The starting design is a nanobody modelled against a Halobacterial output domain-containing protein from Natrialbaceae, meeting it with all three CDR loops and part of the framework.

Target sequence: MSSTDDSMDSADSQDGTVVTTFDPTGTERASEAIVTAVAAVHDTDRKSLGPLYDAVDPDALNALVAHAHRVADAATHELWFVYEGLDIGVRTDGEIHVRDSSTQAK

Starting binder: DVQLVESGGGVVQPGGSLRLSCVASGYTYSFLWTGWYRQAPGKEREKVAHITVGGSTEYADSAKGRFTISRDESKNTVYLQMNSLRPEDTAAYYCRARARGTGEKYWGQGTLVTVSS

Modelled complex:
């Protein structure tokens, strides 16, 4: 319940993590929300990013989120993958975590 | 204590080339991103070129085809190669980067580029 449209900025980061949300029952798909969030972290246009498909199948991701809401599950599921050099966590409740790793990925 | 130091600015004739460098100290990891900005007298500071830790790049329309941003991880240095310079490229050029971990953003002090005949 928020009365403001304030977007979270880098001041809310913990360990370089940016947390944003999307409405998992709305028109914006998780895959779209991820690309938007990563573009914001990188301070770049979405068009400049590599395709999400190289990191995760966007249709499968979107289907997972949609399924979680059909079963009215109280449990929250998370999926983690690397995209654009960032660790991306997608929660089926609509949270997106964009985390930088303190160690280089090998 | 993170610091960004730009170098490579100077005076050059139209059509000439310069390579700017942005060297980071006090920081041992790759930045999440590094960008080059410029500010001409009386104008707003504008992004010119940008590179992410993932290697994706972005350029202002005024820079496309003439400027190239690149990174040398071994030297913790980001470059801006500027070719076919024009008088309207005259500006102070600033490096900006976002650190991993905290997500803090830093500016360099700037290096002056003057393009004149």
């Amino acid at each position: 319940m928020s009365s403001t449209d304030d977007s979270m900025d880098s001041a809310d980061s913990q360990d370089g993590t940016v947390v944003t949300t999307f409405d998992p029952t709305g028109t914006e798909r998780a895959s779209e929300a991820i690309v938007t969030a990563v573009a914001a972290v990188h301070d770049t246009d979405r068009k400049s990013l590599g395709p999400l498909y190289d990191a995760v199948d966007p249709d499968a991701l979107n289907a997972l989120v949609a399924h979680a809401h059909r079963v009215a599950d109280a449990a929250t599921h998370e999926l983690w993958f690397v995209y654009e050099g960032l660790d991306i966590g997608v929660r089926t409740d609509g949270e997106i975590h964009v985390r930088d790793s303190s160690t280089q990925a090998k | 204590d993170v610091q960004l130091v730009e170098s490579g600015g100077g005076v050059v004739q139209p059509g000439g080339s310069l390579r700017l460098s942005c060297v980071a100290s006090g920081y041992t990891y790759s930045f999440l991103w590094t960008g080059w900005y410029r500010q001409a007298p009386g104008k707003e500071r504008e992004k010119v070129a940008h590179i992410t830790v993932g290697g994706s790049t972005e350029y202002a329309d005024s820079a496309k085809g003439r400027f190239t941003i690149s990174r040398d991880e071994s030297k913790n240095t980001v470059y801006l190669q500027m070719n076919s310079l024009r008088p309207e490229d005259t500006a102070a050029y600033y490096c900006r980067a976002r650190a991993r971990g905290t997500g803090e953003k830093y500016w360099g002090q700037g290096t002056l580029v003057t393009v004149s005949s």

Residues are numbered sequentially along each chain, without an antibody numbering scheme. The binder's Trp33, Tyr37, Lys47 and His50 gather around the target's Val41, His42 and Asp43. CDR2 also reaches target Thr44, Asp45, Ser48, Glu84 and Gly85, while CDR3 lies against target Gly16, Val41, Asp100 and Ser101.

Every structure here, and every gain, loss or tie, is a computational estimate rather than a measurement. Each step makes one or two swaps in the baseline, the best binder so far.

Step 1 puts tryptophan in place of Val53 (CDR2) and valine in place of Gly101 (CDR3). Val53 rests on target Gly85, and the Gly101 backbone hydrogen-bonds to target Gly16 and Asp100. How should this variant rank against the baseline?

Prediction: Far below it. No reliable binding pose emerges, and both swaps are dropped. Either larger side chain could crowd a close approach to the target, but their effects cannot be separated.

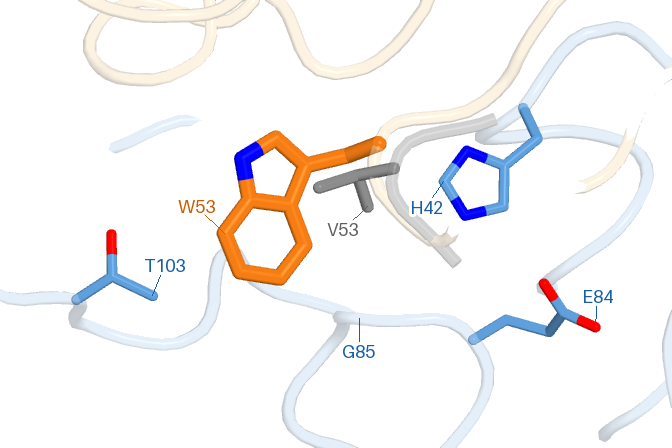
Tryptophan in place of Val53 near target His42, Glu84, Gly85 and Thr103, with the old side chain gray, the new one orange and target residues blue. These views use one predicted model apiece and draw its polar contacts as dashes; the text counts only contacts that most of the models share.

Step 2 puts serine in place of Gly54, a CDR2 residue that only grazes target Glu84 and Gly85. Does this damage the interface?

Prediction: No, it likely benefits binding, and Ser54 joins the baseline. The serine lies against target Glu84 and hydrogen-bonds to it, probably helping because a small hydroxyl suits a nearby carboxylate. Meanwhile, binder Leu32 trades its backbone hydrogen bond to target His42 for packing against His42 and Leu86.

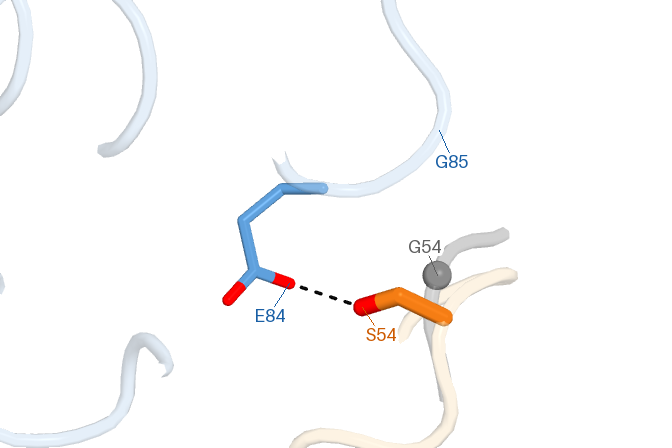
Serine in place of Gly54, beside target Glu84 and Gly85.

Step 3 tries histidine in place of Thr52 (CDR2) and lysine in place of Gly101. Thr52 touches target His42, and the Gly101 backbone bonds to target Asp100. Is the pair likely to strengthen binding?

Prediction: No, it probably weakens it greatly. The binder cannot be placed with confidence, so the baseline stands. A ring may fit poorly at 52, or lysine may disturb CDR3; neither is tested alone.

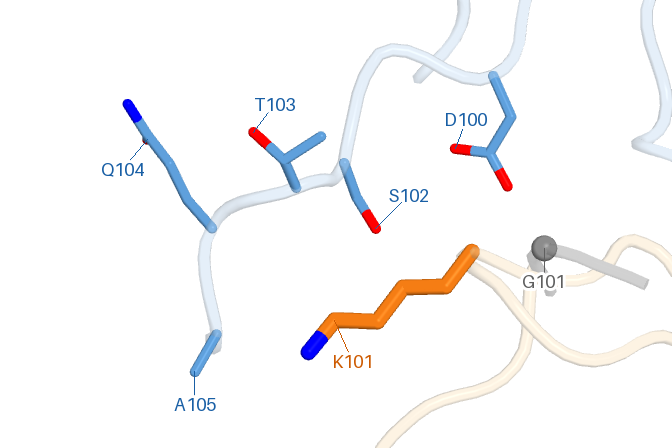
Lysine in place of Gly101, with target Asp100 and Ser102 through Ala105.

Step 4 puts arginine in place of Ser56, which hydrogen-bonds from CDR2 to target Glu84. Is the expected effect on affinity positive, negative or null?

Prediction: Positive, most likely, and Arg56 is kept. It lies along target Glu84 and forms a salt bridge with it, so complementary charge is a plausible reason. Binder Ser54 also gains a hydrogen bond to that glutamate's backbone, and binder Glu58 gains one to target Ser48.

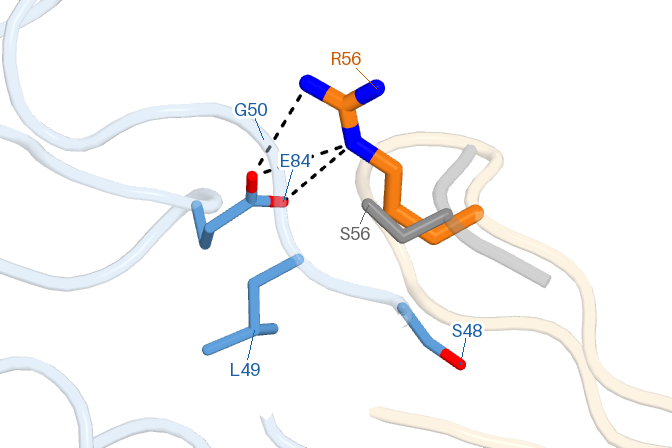
Arginine in place of Ser56, with target Ser48, Leu49, Gly50 and Glu84.

Step 5 puts serine in place of Tyr29, a CDR1 residue leaning on target Thr103. Should we expect the target to be bound less tightly?

Prediction: No, about equally tightly. Serine makes no lasting contact with the target, which suggests that the tyrosine's contact contributes little. The baseline keeps Tyr29.

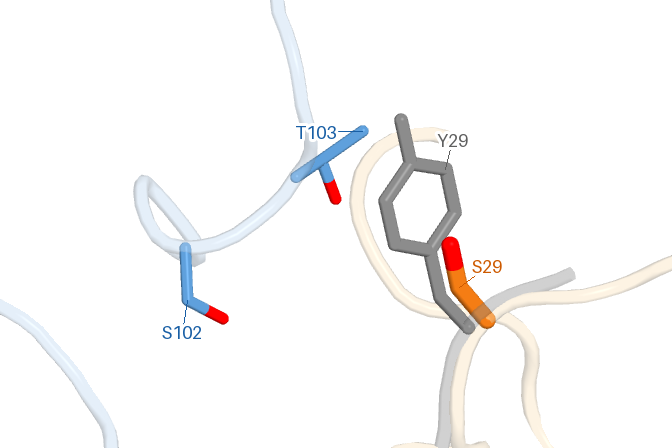
Serine in place of Tyr29, near target Ser102 and Thr103.

Step 6 combines glycine in place of Glu58 (CDR2) with proline in place of Arg100 (CDR3). Glu58 touches target Thr44 and hydrogen-bonds to Ser48 and the Asp45 backbone, close to that aspartate's like charge. Arg100 forms a salt bridge with target Asp100 and bonds to Ser102 and the Gly85 backbone. Where should this variant rank?

Prediction: Far below the baseline. It has no dependable pose and is discarded. Removing two well-connected side chains probably outweighs any relief of charge repulsion, and proline may also distort its loop.

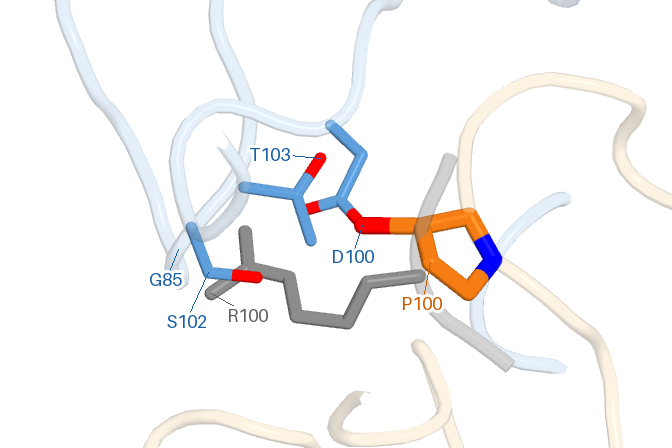
Proline in place of Arg100, with target Gly85, Asp100, Ser102 and Thr103.

Step 7 puts histidine in place of Leu32, the CDR1 residue nestled against target His42 and Leu86. Does the interface suffer?

Prediction: Yes, binding likely suffers badly, and Leu32 stays. With no trustworthy pose, there are no new contacts to read. A rigid, polar ring may be a poor match for the space that leucine fills.

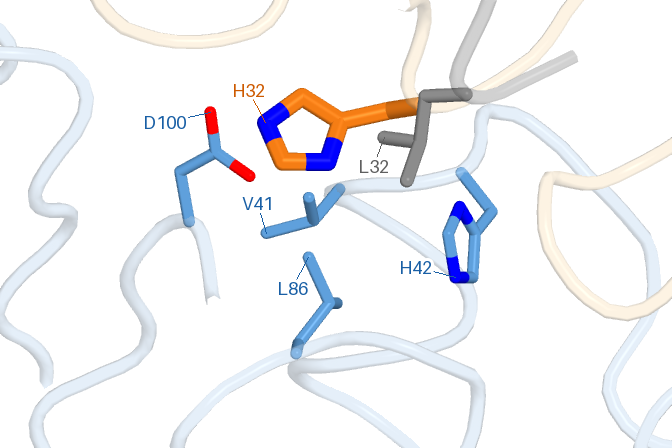
Histidine in place of Leu32, among target Val41, His42, Leu86 and Asp100.

Step 8 brings tryptophan in place of Tyr29 and isoleucine in place of Arg98 (CDR3). Tyr29 touches target Thr103, while Arg98 hydrogen-bonds to the backbone of target Val41. Are these swaps likely to strengthen binding?

Prediction: No, they probably weaken it severely. No convincing complex forms, and neither is kept. Isoleucine's side chain cannot donate a hydrogen bond as arginine's does, though the added bulk at 29 could also be responsible.

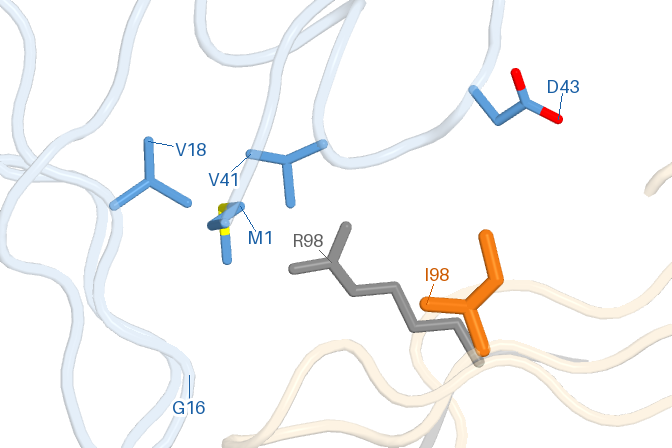
Isoleucine in place of Arg98, laid onto the earlier design's pose, with target Gly16, Val18, Val41 and Asp43.

Step 9 puts methionine in place of Leu32, which still contacts target His42 and Leu86. Would you rate its expected effect on affinity as positive, negative or null?

Prediction: Negative, most likely, so it is dropped. Methionine keeps both contacts and reaches target Asp100, but binder Arg100 loses its salt bridge to that aspartate. The longer side chain may intrude on a useful charge pair.

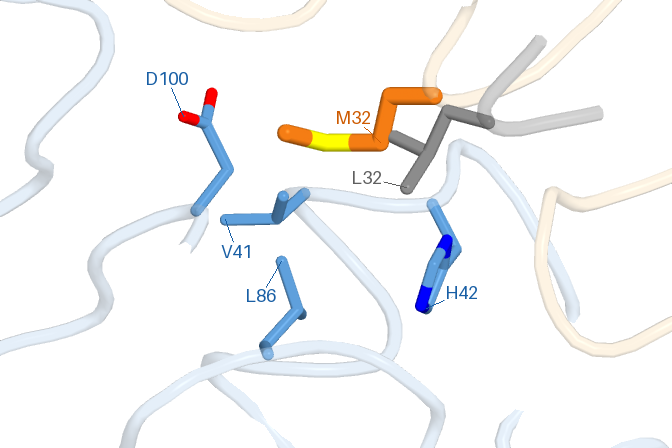
Methionine in place of Leu32, among target Val41, His42, Leu86 and Asp100.

Step 10 puts valine in place of Leu32, shortening the side chain that meets target His42 and Leu86. Will the modelled binding be less tight?

Prediction: No, about equally tight, and the baseline is unchanged. Valine touches target Asp100 instead, and binder Val53 gains contact with target Gly85. Binder Arg98 and Arg100 lose their bonds to the target backbone at Val41 and Gly85, respectively. These changes appear to cancel.

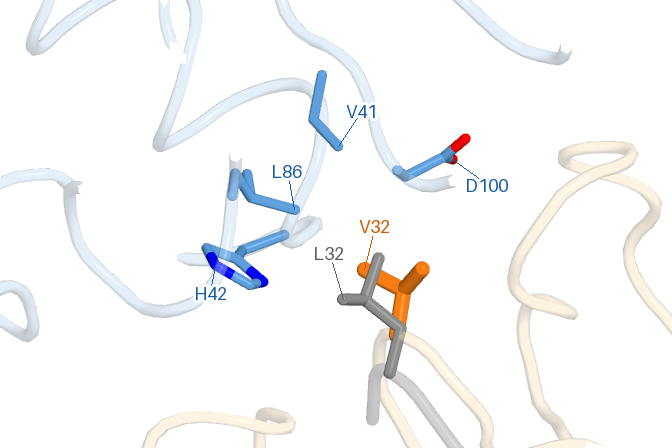
Valine in place of Leu32, among target Val41, His42, Leu86 and Asp100.

Step 11 pairs threonine in place of Leu32 with isoleucine in place of Thr52. Both old residues touch target His42, and Leu32 also meets target Leu86. How should the pair rank against the baseline?

Prediction: Above it, and both swaps carry forward. Thr32 sits against target Asp100 and hydrogen-bonds to it, while Ile52 keeps the His42 contact. Binder Val53, Arg56 and Glu58 gain packing on target Gly85, Gly50 and Ser48, respectively, although binder Ser54, Arg98 and Gly101 give up hydrogen bonds. Threonine offers a valine-like shape with a hydroxyl for the aspartate, and isoleucine offers more nonpolar surface. Either or both could explain the gain.

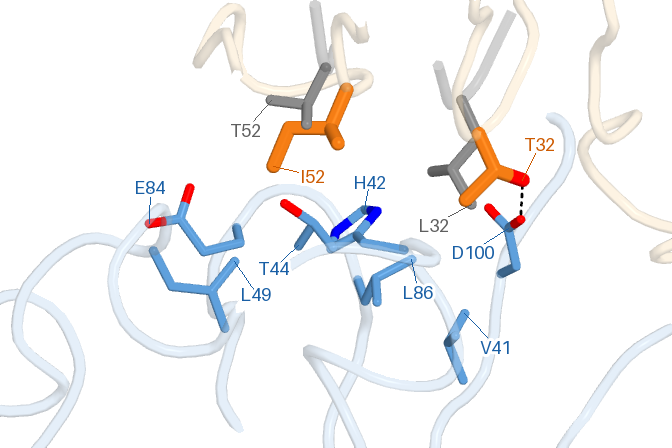
Threonine in place of Leu32 and isoleucine in place of Thr52, with target His42, Leu49, Glu84, Leu86 and Asp100.

Step 12 puts isoleucine in place of Trp33, the CDR1 residue that covers target His42 and Asp43 and hydrogen-bonds to the Val41 backbone. Can you tell whether this harms the interface?

Prediction: Yes, binding likely suffers greatly. The variant finds no reliable pose and is set aside. Hydrophobic character alone seems insufficient, since isoleucine lacks both the broad ring and its hydrogen-bond donor.

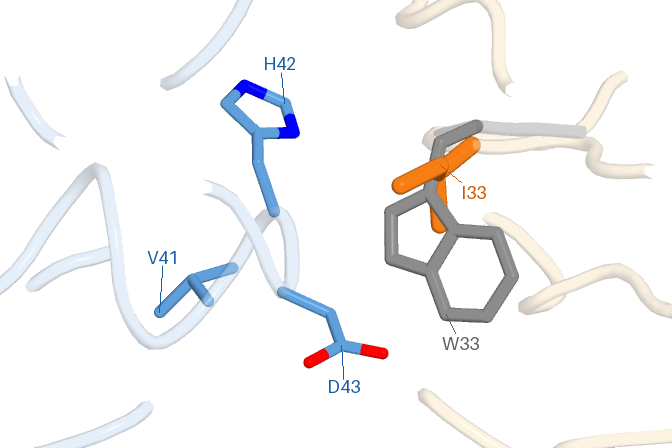
Isoleucine in place of Trp33, beside target Val41, His42 and Asp43.

Step 13 puts glycine in place of Ser54 and tyrosine in place of Glu58. Ser54 hydrogen-bonds to target Glu84, and Glu58 to target Thr44, Ser48 and the Asp45 backbone. Is stronger binding likely?

Prediction: No, it is probably much weaker, and neither swap stays. The pose shifts, glycine has no steady contact, and tyrosine merely rests on target Ser48. Binder His50 loses its hold on target Asp43, and binder Arg100 its salt bridge to target Asp100. Undoing the serine of step 2 plausibly costs something, but the tyrosine's share is unknown.

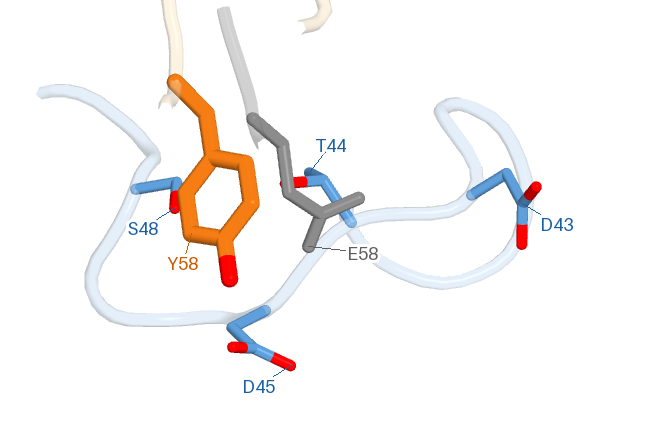
Tyrosine in place of Glu58, with target Asp43, Thr44, Asp45 and Ser48.

Step 14 puts lysine in place of Thr32, which touches and hydrogen-bonds to target Asp100. Is this positive, negative or null for computed affinity?

Prediction: Strongly negative, most likely, so Thr32 remains. Lysine forms a salt bridge with target Asp100 and touches Val41, and binder Arg98 and Gly101 gain hydrogen bonds. However, the binder shifts, and its Arg100 lets go of the target's Gly85 backbone. As with methionine, length may be the problem, even with a complementary charge.

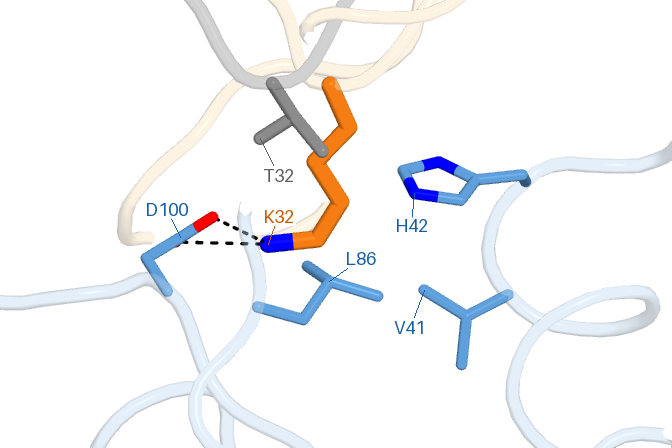
Lysine in place of Thr32, among target Val41, His42, Leu86 and Asp100.

Step 15 puts lysine in place of Arg98, which now forms a salt bridge with target Asp100 and bonds to the Gly16 backbone. Is the target expected to be held less tightly?

Prediction: Yes, less tightly, and Arg98 is retained. Lysine turns to target Asp43 and the Val41 backbone. Binder Lys47 loses its salt bridge to that aspartate, and binder Trp33 moves its hydrogen bonding from target Val41 to His42 and Asp43. Though the charge is preserved, lysine seems to compete for partners already in use.

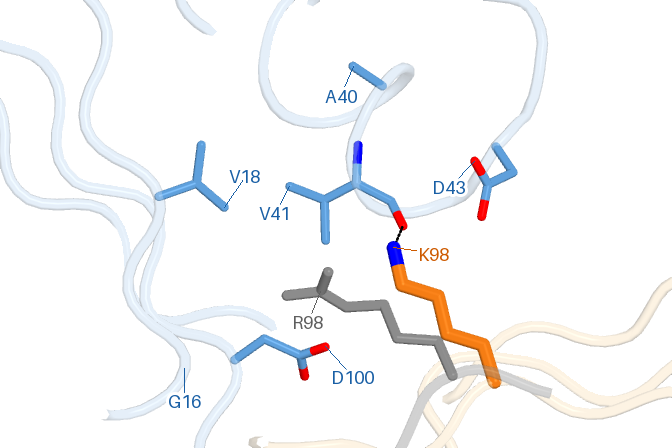
Lysine in place of Arg98, with target Gly16, Val41, Asp43 and Asp100.

Step 16 tries tyrosine in place of Ile52 and histidine in place of Arg56. Ile52 touches target His42, while Arg56 lies across target Leu49, Gly50 and Glu84, pairing with the glutamate's charge. Where does this variant rank?

Prediction: Far below the baseline, with no credible pose, so it is dropped. Histidine is shorter than arginine and mostly uncharged, and tyrosine may be too bulky at 52. Either could account for the loss.

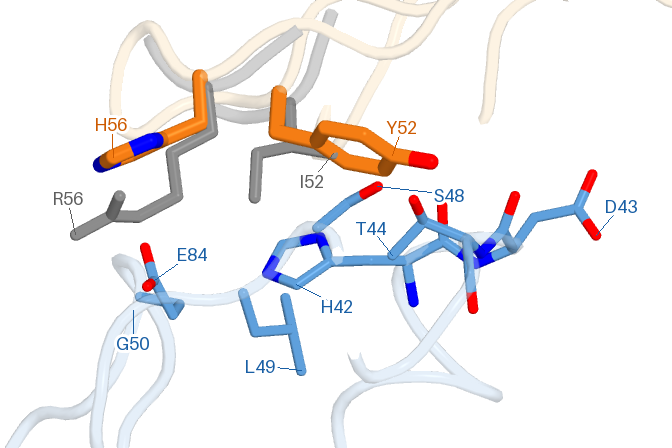
Histidine in place of Arg56 and tyrosine in place of Ile52, laid onto the earlier design's pose, with target His42, Leu49, Gly50 and Glu84.

Step 17 puts asparagine in place of Gly101, whose backbone pairs with the target backbone at Gly16 and Asp100 in the current model. Does this damage the interface?

Prediction: No, binding likely holds, though without a gain the baseline keeps glycine. Asparagine preserves the bond to target Asp100, loses Gly16, touches Ser101 and bonds to the Ser102 backbone. Glycine therefore seems dispensable, although this does not show whether valine or lysine would be tolerated alone.

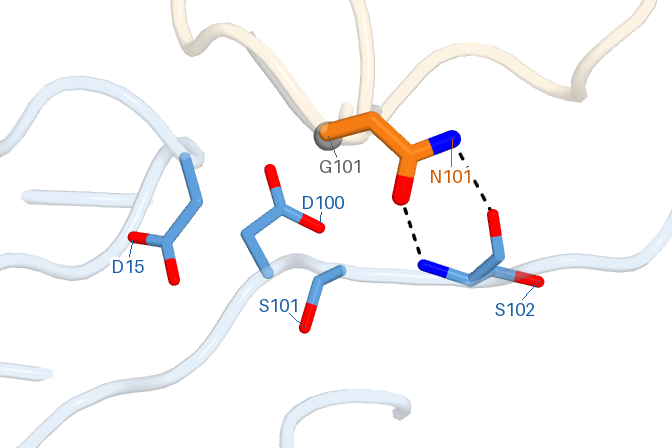
Asparagine in place of Gly101, with target Asp15, Asp100, Ser101 and Ser102.

Step 18 puts asparagine in place of Ile52, which rests against target His42. Is this likely to strengthen binding?

Prediction: No, it probably weakens it, and Ile52 stays. Asparagine still touches target His42 and adds a hydrogen bond to Glu84, but binder Lys47 and His50 lose contacts with target Asp43. The new polar bond may come at the expense of that neighbouring network.

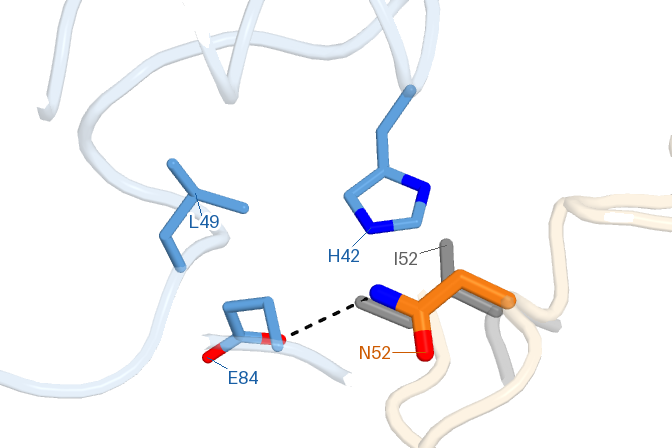
Asparagine in place of Ile52, with target His42, Leu49 and Glu84.

Step 19 puts serine in place of Trp33, which lies over target His42 and Asp43 and bonds to the Val41 backbone. Is the expected effect on affinity positive, negative or null?

Prediction: Heavily negative, most likely, and the swap is dropped. Serine touches only target His42. Binder Arg96 gains a salt bridge to target Asp43, but binder Lys47 loses its own, and binder His50 and Glu58 lose bonds to the target backbone. Together with step 12, this suggests that the large ring supports the polar contacts around it.

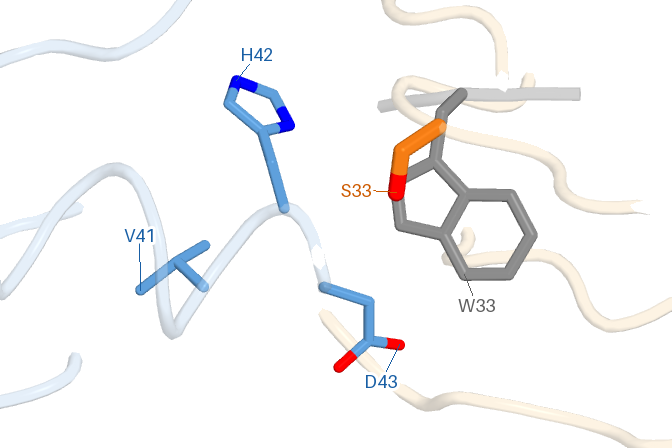
Serine in place of Trp33, beside target Val41, His42 and Asp43.

The best design overall comes from step 11. It carries threonine in place of Leu32, isoleucine in place of Thr52, serine in place of Gly54 and arginine in place of Ser56. It is predicted to bind far better than the start, with a confidently modelled interface.

Final binder: DVQLVESGGGVVQPGGSLRLSCVASGYTYSFTWTGWYRQAPGKEREKVAHIIVSGRTEYADSAKGRFTISRDESKNTVYLQMNSLRPEDTAAYYCRARARGTGEKYWGQGTLVTVSS

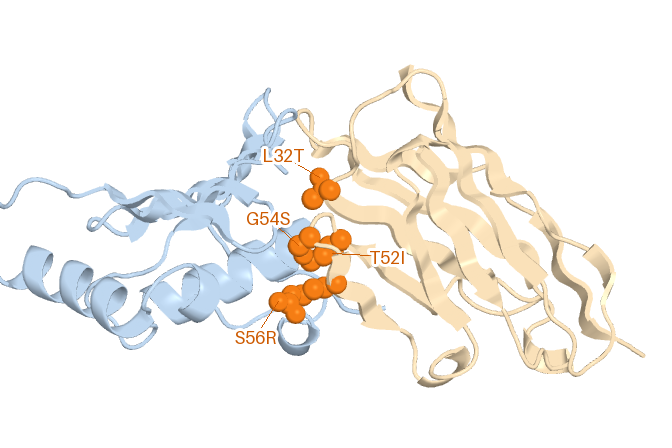
The whole final complex, with the target pale blue, the binder pale orange and the side chains that differ from the start as orange spheres.

The predictions favor a binder that serves three acidic sites on the target. Around target Asp43 and its neighbours Val41 and His42, they favor tryptophan at binder position 33, with Tyr37, Lys47 and His50 supplying polar contacts and Glu58 bonding nearby. At target Glu84, they favor a small hydroxyl at binder position 54 and a long, positive arginine at 56, each supported by a single swap. At target Asp100, the model places binder Arg98 and Arg100 in salt bridges, and lysine is a poorer choice at 98.

Compact, branched side chains are favored at binder positions 32 and 52, where threonine and isoleucine are shown to help only as a pair. Positions 29 and 101 have some latitude, accepting serine and asparagine, respectively. The predictions argue against histidine or long side chains at 32, asparagine at 52 and shrinking Trp33. Rings at 52 or 53 and replacements for Glu58 or Arg100 are suspect, though tried only alongside other swaps. Above all, they warn against adding a hydrogen bond or salt bridge that displaces the contacts around it.